Side-chain replacements in a minibinder against a Shewanella YfaZ family protein

The target is a YfaZ family protein from Shewanella.

Target sequence: MKTKLALLLLASLSLTAQASNLNLGINDDVISTDLQMELNPSANLVMGYLYSNDEGHMVSAAAHMTHDAGVHHFEVGPKFSHYWAKNSSNGSVVAIGGRYSLDLGSNIALKTSAYYAPSVLSFGSVDGQYELDGKIQFQVNPSLGLFAGYRNIRLQYDNSRDNTFDSGFYIGASANF

Starting binder sequence: HHISESEILRMAFSEMMGMLQGELEEKKGKGELKKAKELEAIMAMLRAFLKEFMKHVKEEEAQ

A model of the two together, with the target as the first chain:
């Protein structure tokens, strides 16, 4: 329930002494932000918020177990999301997926993610959800990165059209602290 | 006043699993037994993942 979302936010305050990364992304319709907190070298939490002027609000929380292999970084885990949609019904999902990062050298990385929630992990009027994301990030210095990417977030409904909550290019900045 | 990080996370995951359990009971009540079995399998996998994830959190906390 929503009371436990407040407890998760309190957990994020307790984790502020650990390595953290904040991302802010924007395009002409959408503002998005996420906060990543490293729990240890092989586990993290990611809290997200997205506002679409056309489609509404989304909050999310993901937990990942991670693995590094040279220039490759893999993350896998569940992601809970709740949608307050302007043009369709509200709903929640528990998606399964992950993130992948490839170090390209020269302070450049390719970062991608994919998550999928089948019908049985969808709540309210939502009957499925997926998201795909890919970005190129240039690291200006150890604390600051700039990125550009493309994101697709789609809500599926039983008896109506899919709601494309976001689909488009974006740019943004990443801060390590 | 101090609440451990692992306790807060355990409570959040318990709430998520409770939501899934409510969905499972609804599908059984509607006779959607195929979907109920699918959900049970996914919930079992999620519980296994969360147990392993919490071991990583406790290692950091105990450290």
């Amino acid at each position: 329930m929503k009371t436990k979302l407040a407890l998760l936010l309190l957990a994020s305050l307790s984790l502020t002494a650990q390595a953290s990364n904040l991302n802010l992304g924007i395009n002409d319709d959408v503002i998005s932000t996420d906060l990543q907190m490293e729990l240890n070298p092989s586990a993290n939490l990611v809290m997200g918020y997205l506002y679409s002027n056309d489609e509404g609000h989304m909050v999310s929380a993901a937990a990942h177990m991670t693995h590094d292999a040279g220039v490759h970084h893999f993350e896998v885990g569940p992601k809970f999301s709740h949608y307050w949609a302007k043009n369709s019904s509200n709903g929640s999902v528990v998606a399964i997926g992950g993130r992948y990062s490839l170090d390209l050298g020269s302070n450049i990385a390719l970062k991608t993610s994919a998550y999928y929630a089948p019908s049985v992990l969808s709540f309210g009027s939502v009957d499925g959800q997926y998201e795909l994301d890919g970005k190129i990030q240039f690291q200006v210095n150890p604390s600051l990165g700039l990125f550009a990417g493309y994101r697709n977030i789609r809500l599926q409904y039983d008896n109506s059209r899919d709601n494309t909550f976001d689909s488009g290019f974006y740019i943004g900045a990443s801060a390590n602290f | 006043h101090h609440i451990s990080e692992s306790e807060i996370l355990r409570m959040a995951f318990s709430e998520m699993m409770g939501m899934l359990q409510g969905e499972l009971e609804e599908k059984k009540g509607k006779g959607e037994l195929k979907k109920a079995k699918e959900l049970e399998a996914i919930m079992a996998m999620l519980r296994a993942f969360l147990k392993e994830f919490m071991k990583h959190v406790k290692e950091e906390e105990a450290q």

Every effect described rests on a prediction model's interface score, so structures and outcomes alike are computed rather than measured.

The first variant combines I3Q and L20F, and it is inferior to the starting design by the score. The binder's Ile3 lies in a loop with no lasting hold on the target, while Leu20, in helix 1, rests against target Leu121 and Phe123. The variant cannot be placed on the target with confidence. A phenyl ring may be too bulky for the leucine's site, but the two replacements are not tested separately. The starting design remains the current lead.

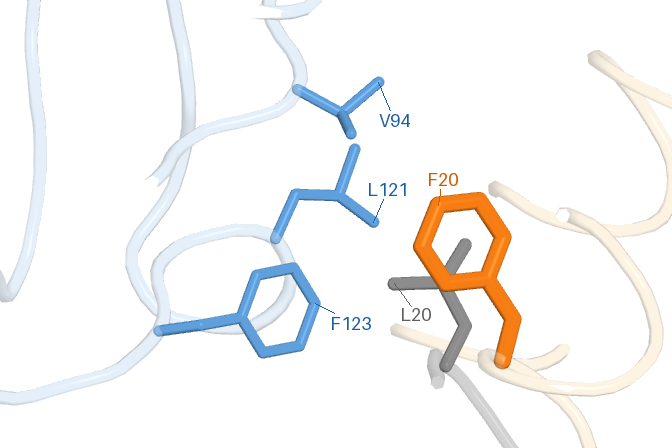
L20F is shown near target Val94, Leu121 and Phe123, with the old side chain in gray, the new one in orange and target residues in blue. Throughout, dashed lines are the polar contacts of just the one model drawn; the discussion ignores those that don't recur across predictions.

K27M leaves the score essentially unchanged. In helix 1 of the binder, lysine and methionine both lie against target Val120. The hydrocarbon stem of lysine probably already supplies what this contact needs, and Lys27 stays.

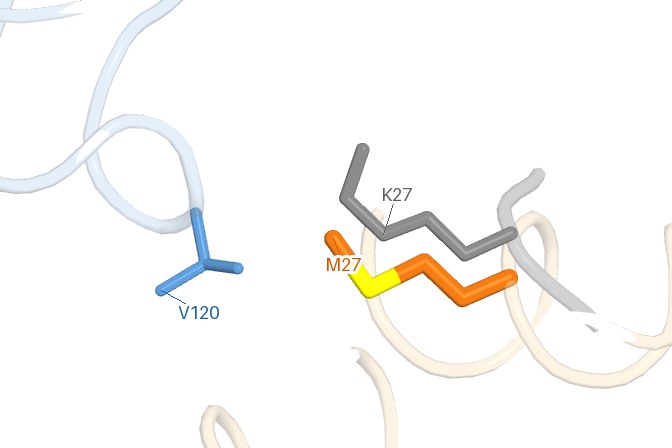
K27M is shown beside target Val120.

With E60A, the design is far superior by the score. Near the end of binder helix 2, Glu60 touches target Asn40, whereas alanine meets target Leu39. A small nonpolar group plausibly suits that leucine better than a carboxylate, which is costly to remove from water. Other contacts shift too: the binder's Glu5 gains hydrogen bonds to target Thr16, its Met16 reaches target Leu5, and its His56 loses a hydrogen bond to target Ser42. The benefit may therefore extend beyond the replaced site. This variant becomes the current lead.

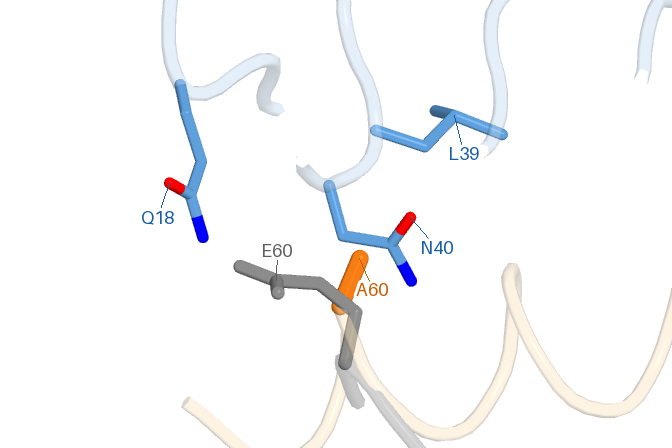
E60A is shown with target Gln18, Leu39 and Asn40.

S6T is far inferior to the current lead by the score and is dropped. Ser6, in binder helix 1, only grazes target Leu15, and threonine finds no consistent partner. Contacts rearrange along helix 2, where Phe49 leaves target Ala63, Phe53 trades target Asn44 for Met65, and His56 loses its hydrogen bond to target Asn40. Threonine's branched side chain may disturb the helix, but the local contacts do not explain so large an effect.

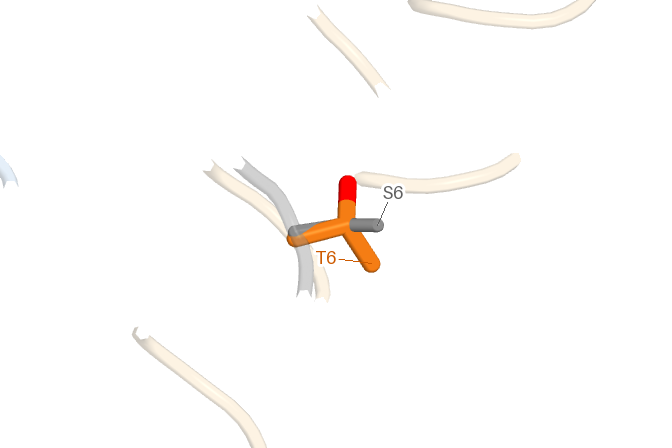
S6T is shown with no target residue near enough to be drawn.

The replacement E15P is also far inferior by the score. Glu15 sits midway along binder helix 1, against target Lys4 and Leu5, and with proline there no reliable binding arrangement emerges. Proline lacks the amide hydrogen needed for a helical hydrogen bond, so distortion of the helix is a likely cause. Glu15 is retained.

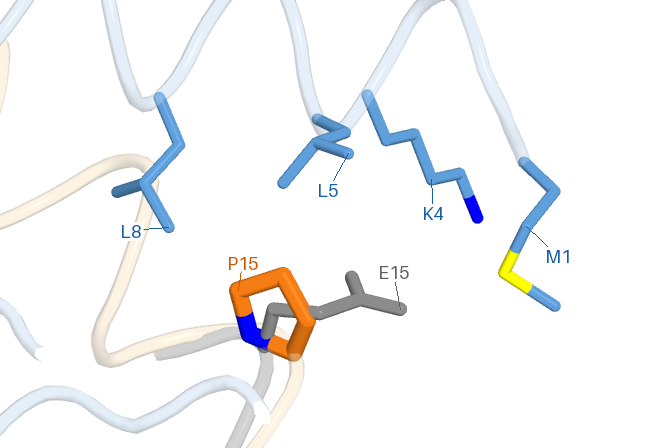
E15P is shown with target Met1, Lys4, Leu5 and Leu8.

A variant carrying E5W and L9M is about level with the current lead by the score. In binder helix 1, Glu5 touches target Leu15 and hydrogen-bonds to Thr16. Tryptophan gives up those bonds and spreads over target Ser12, Thr16, Met37 and Leu45. The binder's Leu9 contacts target Ser12, Leu15 and Leu45, of which methionine keeps only Leu45, and some packing is lost elsewhere. Gains and losses may cancel, and neither replacement is carried forward.

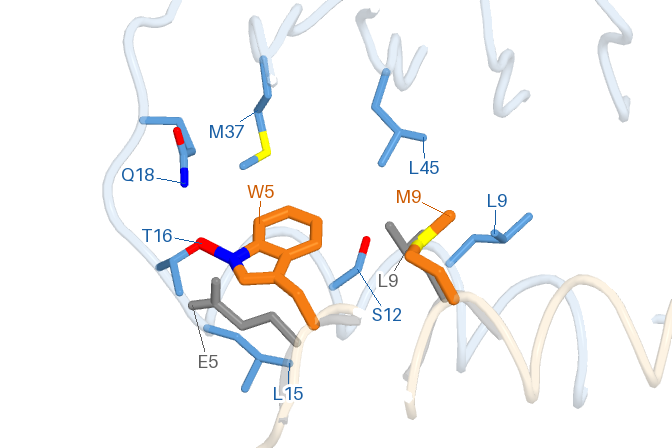
E5W and L9M are shown among target residues including Ser12, Leu15, Thr16, Met37 and Leu45.

Pairing E5L with E15P gives a design that is far inferior by the score. Leucine at binder position 5 exchanges glutamate's hydrogen bonds for contact with target Met37 and Leu45. Proline loses the hold on target Lys4 and Leu5, and the binder's Ile8, Leu9 and Met11 each lose a contact with the target's N-terminal helix. Since E15P alone does similar harm, proline is the probable cause. The pair is set aside.

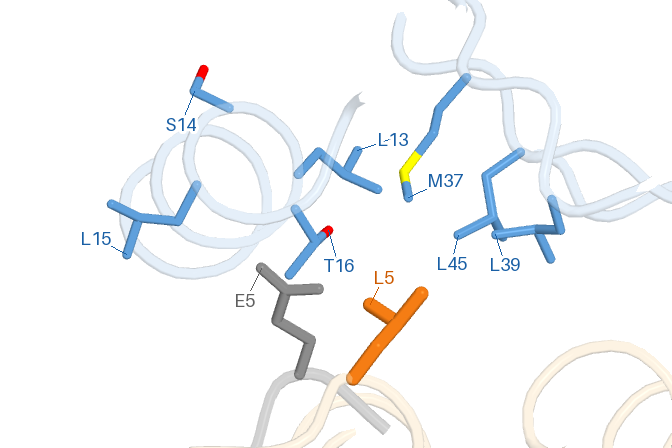
E5L is shown with nearby target residues, including Leu15, Thr16, Met37 and Leu45.

E5L together with A12P is inferior by the score. Here the new leucine touches target Met37 in place of Leu15 and Thr16. Ala12, in binder helix 1, lies against target Leu8, but proline keeps no regular contact, and neighboring binder residues lose contacts with target Leu8, Ser12 and Leu15. The pattern again suggests a helix disturbed by proline, although this variant alone cannot separate the two replacements. The current lead stands.

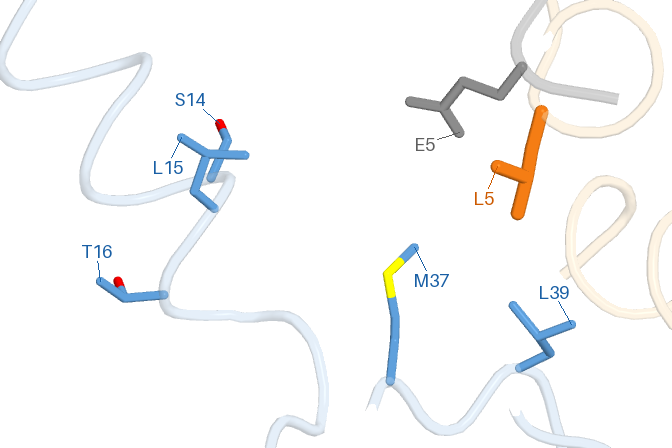
E5L is shown with target Ser14, Leu15, Thr16, Met37 and Leu39.

By the score, I42E is far inferior. Ile42, in binder helix 2, makes a hydrophobic contact with target Leu121, and the glutamate variant has no dependable placement on the target. Pressing a charge against this nonpolar loop residue would probably cost hydration with little in return. Ile42 stays.

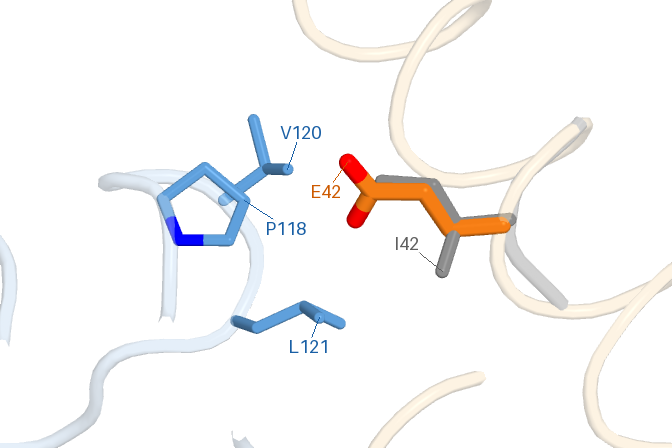
I42E is laid onto the earlier design's pose, beside target Pro118, Val120 and Leu121.

E5L on its own is superior by the score. The binder gives up its hydrogen bonds to target Thr16, and the leucine settles against target Ser12. Target Leu15 gains contact with binder Ile8 while losing it with binder Leu9, and binder Glu15 parts from target Lys4. Leucine favors helices and may suit these largely nonpolar surroundings better than glutamate does. The result also points to the prolines as the liability in both earlier pairings with E5L. The current lead now carries E5L and E60A.

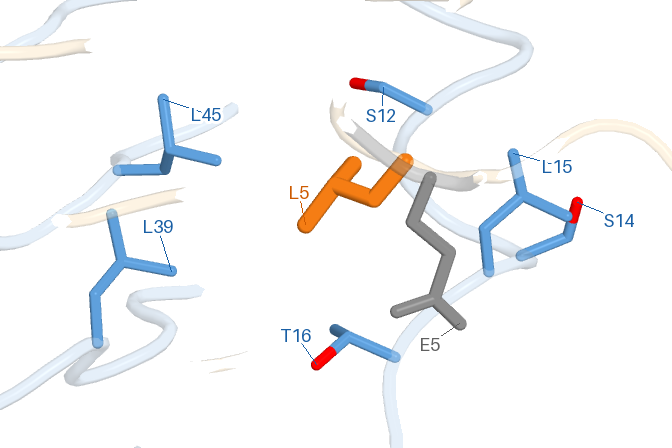
E5L is shown among target residues including Ser12, Leu15 and Thr16.

The combination of K35Y and H56Y, both in binder helix 2, is inferior by the score. Tyr35 touches target Val120 as lysine does, although binder Lys27 loses its contact with that valine. Tyr56 preserves histidine's packing against target Asn40, Ala43 and Met65 and adds Ser42, but it lacks the hydrogen bond to Asn40. That missing bond may matter, though either tyrosine could be responsible. Neither is kept.

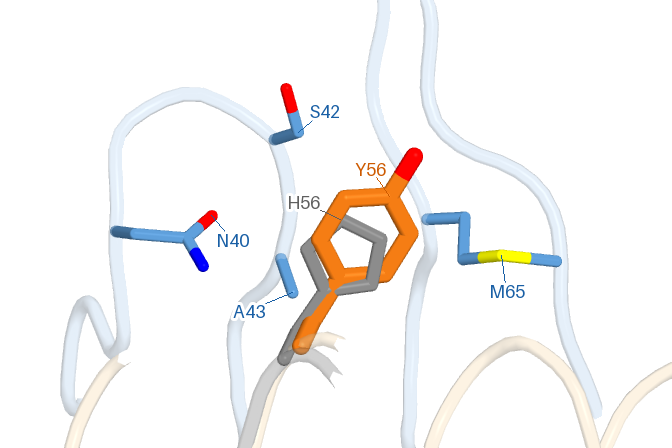
H56Y is shown with target Asn40, Ser42, Ala43 and Met65.

F13M with F53H proves far inferior by the score. Phe13, in binder helix 1, merely brushes target Ala63, whereas Phe53, in helix 2, covers target Leu39, Ala43, Asn44, Ala63 and His64. The variant's position on the target is uncertain. Putting a smaller, more polar ring on that broad patch is the likelier cause, but no variant isolates it. Both phenylalanines remain.

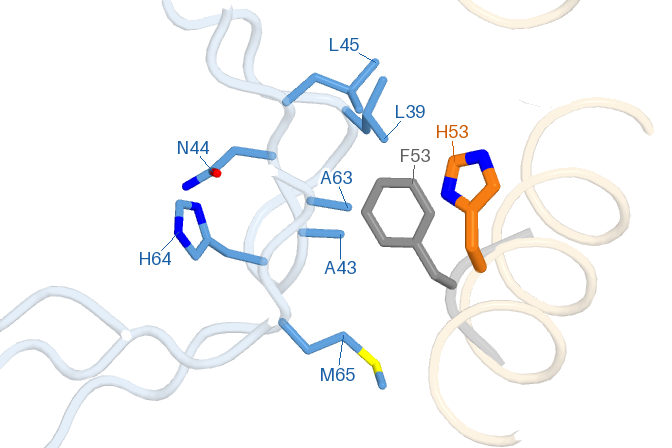
F53H is laid onto the earlier design's pose, among target residues including Leu39, Ala43, Ala63 and His64.

A variant with I8V and E23K, both in binder helix 1, is superior by the score. Valine keeps isoleucine's contacts with target Ser12 and Leu15 and exchanges target Ala11 for Leu8. Lysine lies against target Phe123 as glutamate does, and adds a hydrogen bond to the backbone of target Ser122, while binder Lys27 loses touch with target Val120. Unlike a carboxylate, lysine can donate a hydrogen bond to a backbone carbonyl, which may help, but the credit cannot be divided. Both replacements join E5L and E60A in the current lead.

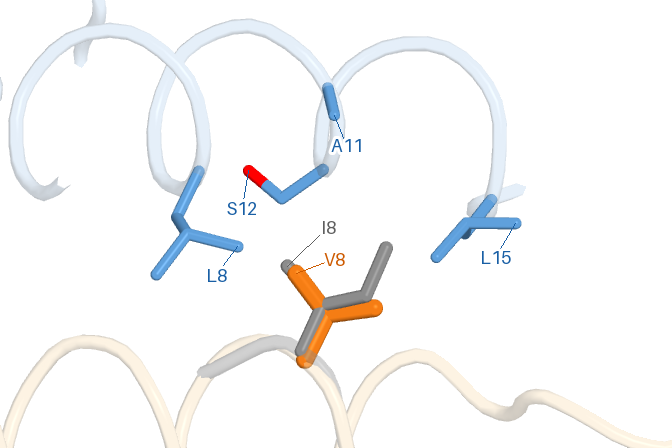
I8V is shown with target Leu8, Ala11, Ser12 and Leu15.

E38A makes no appreciable difference to the score. Glu38, in binder helix 2, touches target Val120, and the shorter alanine has no persistent target contact. The glutamate's contribution appears small, perhaps because the binder's Lys35 and Leu39 also meet that valine. The current lead is unchanged.

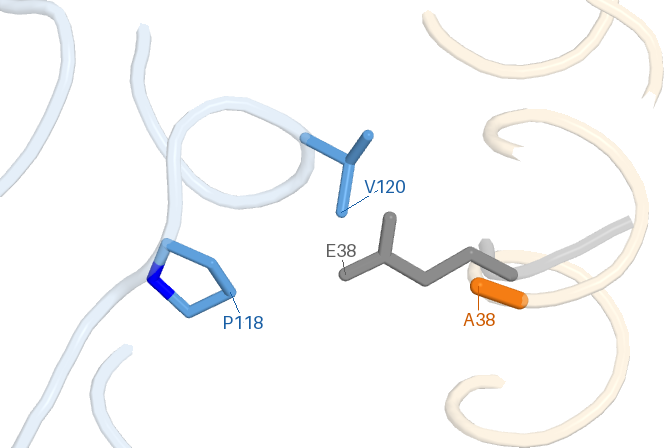
E38A is shown near target Pro118 and Val120.

By the score, V8T is comparable to the current lead. Threonine has nearly the shape of valine and retains this helix 1 position's contacts with target Ser12 and Leu15, though not with target Leu8. The site seems to tolerate a hydroxyl group without benefiting from it, and Val8 stays.

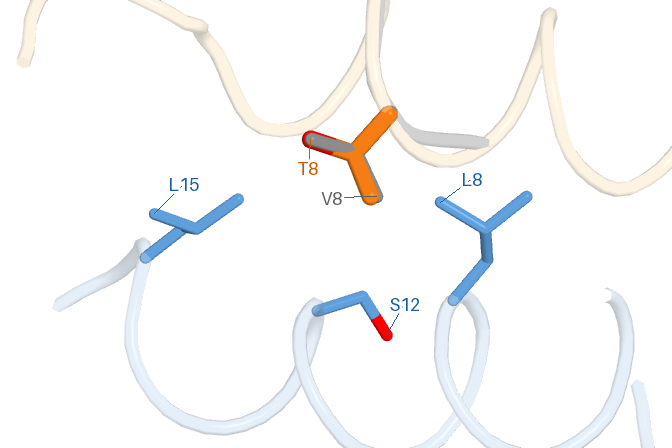
V8T is shown with target Leu8, Ser12 and Leu15.

H56E is neither superior nor inferior by the score. Like histidine, glutamate at this helix 2 position hydrogen-bonds to target Asn40 and lies against Ala43 and Met65. Nearby, binder Glu52 loses contact with target Met65, and binder Glu59 loses its hydrogen bond to target Asn40. Set beside the tyrosine variant, this suggests that a bond from position 56 to Asn40 may matter more than a ring does. His56 is retained.

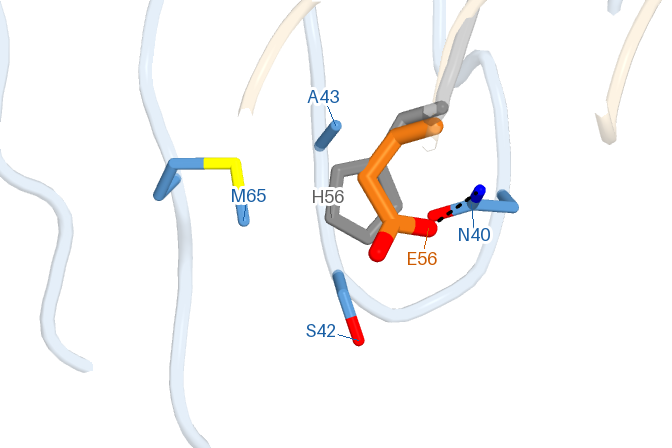
H56E is shown with target Asn40, Ser42, Ala43 and Met65.

F49Y also scores about the same as the current lead. Phe49, in binder helix 2, spans two target strands, covering Ala63 to Met65 and Val76 to Pro78. Tyrosine keeps much of this packing and forms hydrogen bonds to the backbone of target Ala63, Met65 and Val76. Those bonds may only repay the cost of taking the hydroxyl out of water, and the replacement is not adopted.

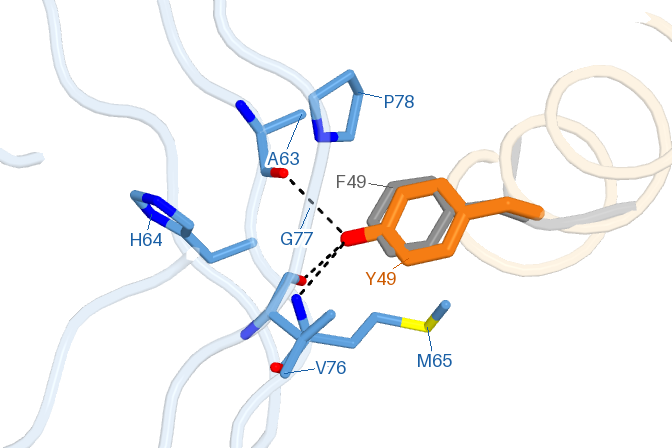
F49Y is shown with target Ala63, His64, Met65, Val76, Gly77 and Pro78.

The best design overall carries E5L, I8V, E23K and E60A. It is far superior to the starting design by the score, and its interface is predicted with confidence.

Final binder sequence: HHISLSEVLRMAFSEMMGMLQGKLEEKKGKGELKKAKELEAIMAMLRAFLKEFMKHVKEAEAQ

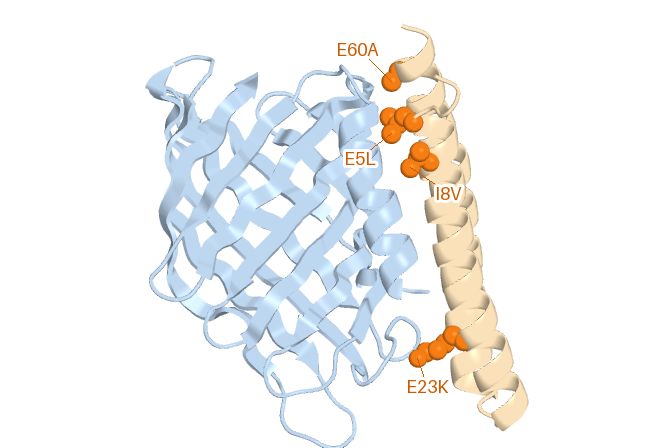
The whole final complex is shown with the target in pale blue, the binder in pale orange and the side chains that differ from the start as orange spheres.

The predictions favor a binder with two unbroken helices and a mostly nonpolar contact face. Along the target's N-terminal helix, they favor leucine over glutamate at binder position 5, even at the price of hydrogen bonds, and accept a compact valine or threonine at position 8. At the target loop from Val120 to Phe123, they favor aliphatic side chains such as the binder's Leu20 and Ile42, with Lys23 bonding to the loop backbone, although positions 20 and 23 are tested only in pairs. On the target's strands, the broadest modelled contacts come from binder aromatics: phenylalanine or tyrosine at 49, and phenylalanine at 53. Beside them, histidine or glutamate at 56 can bond to target Asn40, and alanine is strongly preferred to glutamate at 60.

For predicted binding, the changes to avoid are proline within helix 1, a negative charge at position 42 and, for reasons the contacts leave unclear, threonine at position 6. The pairs I3Q with L20F, K35Y with H56Y, and especially F13M with F53H are also disfavored. Methionine at 27 and alanine at 38 make little difference, and as Tyr49 shows, added hydrogen bonds do not by themselves improve the prediction.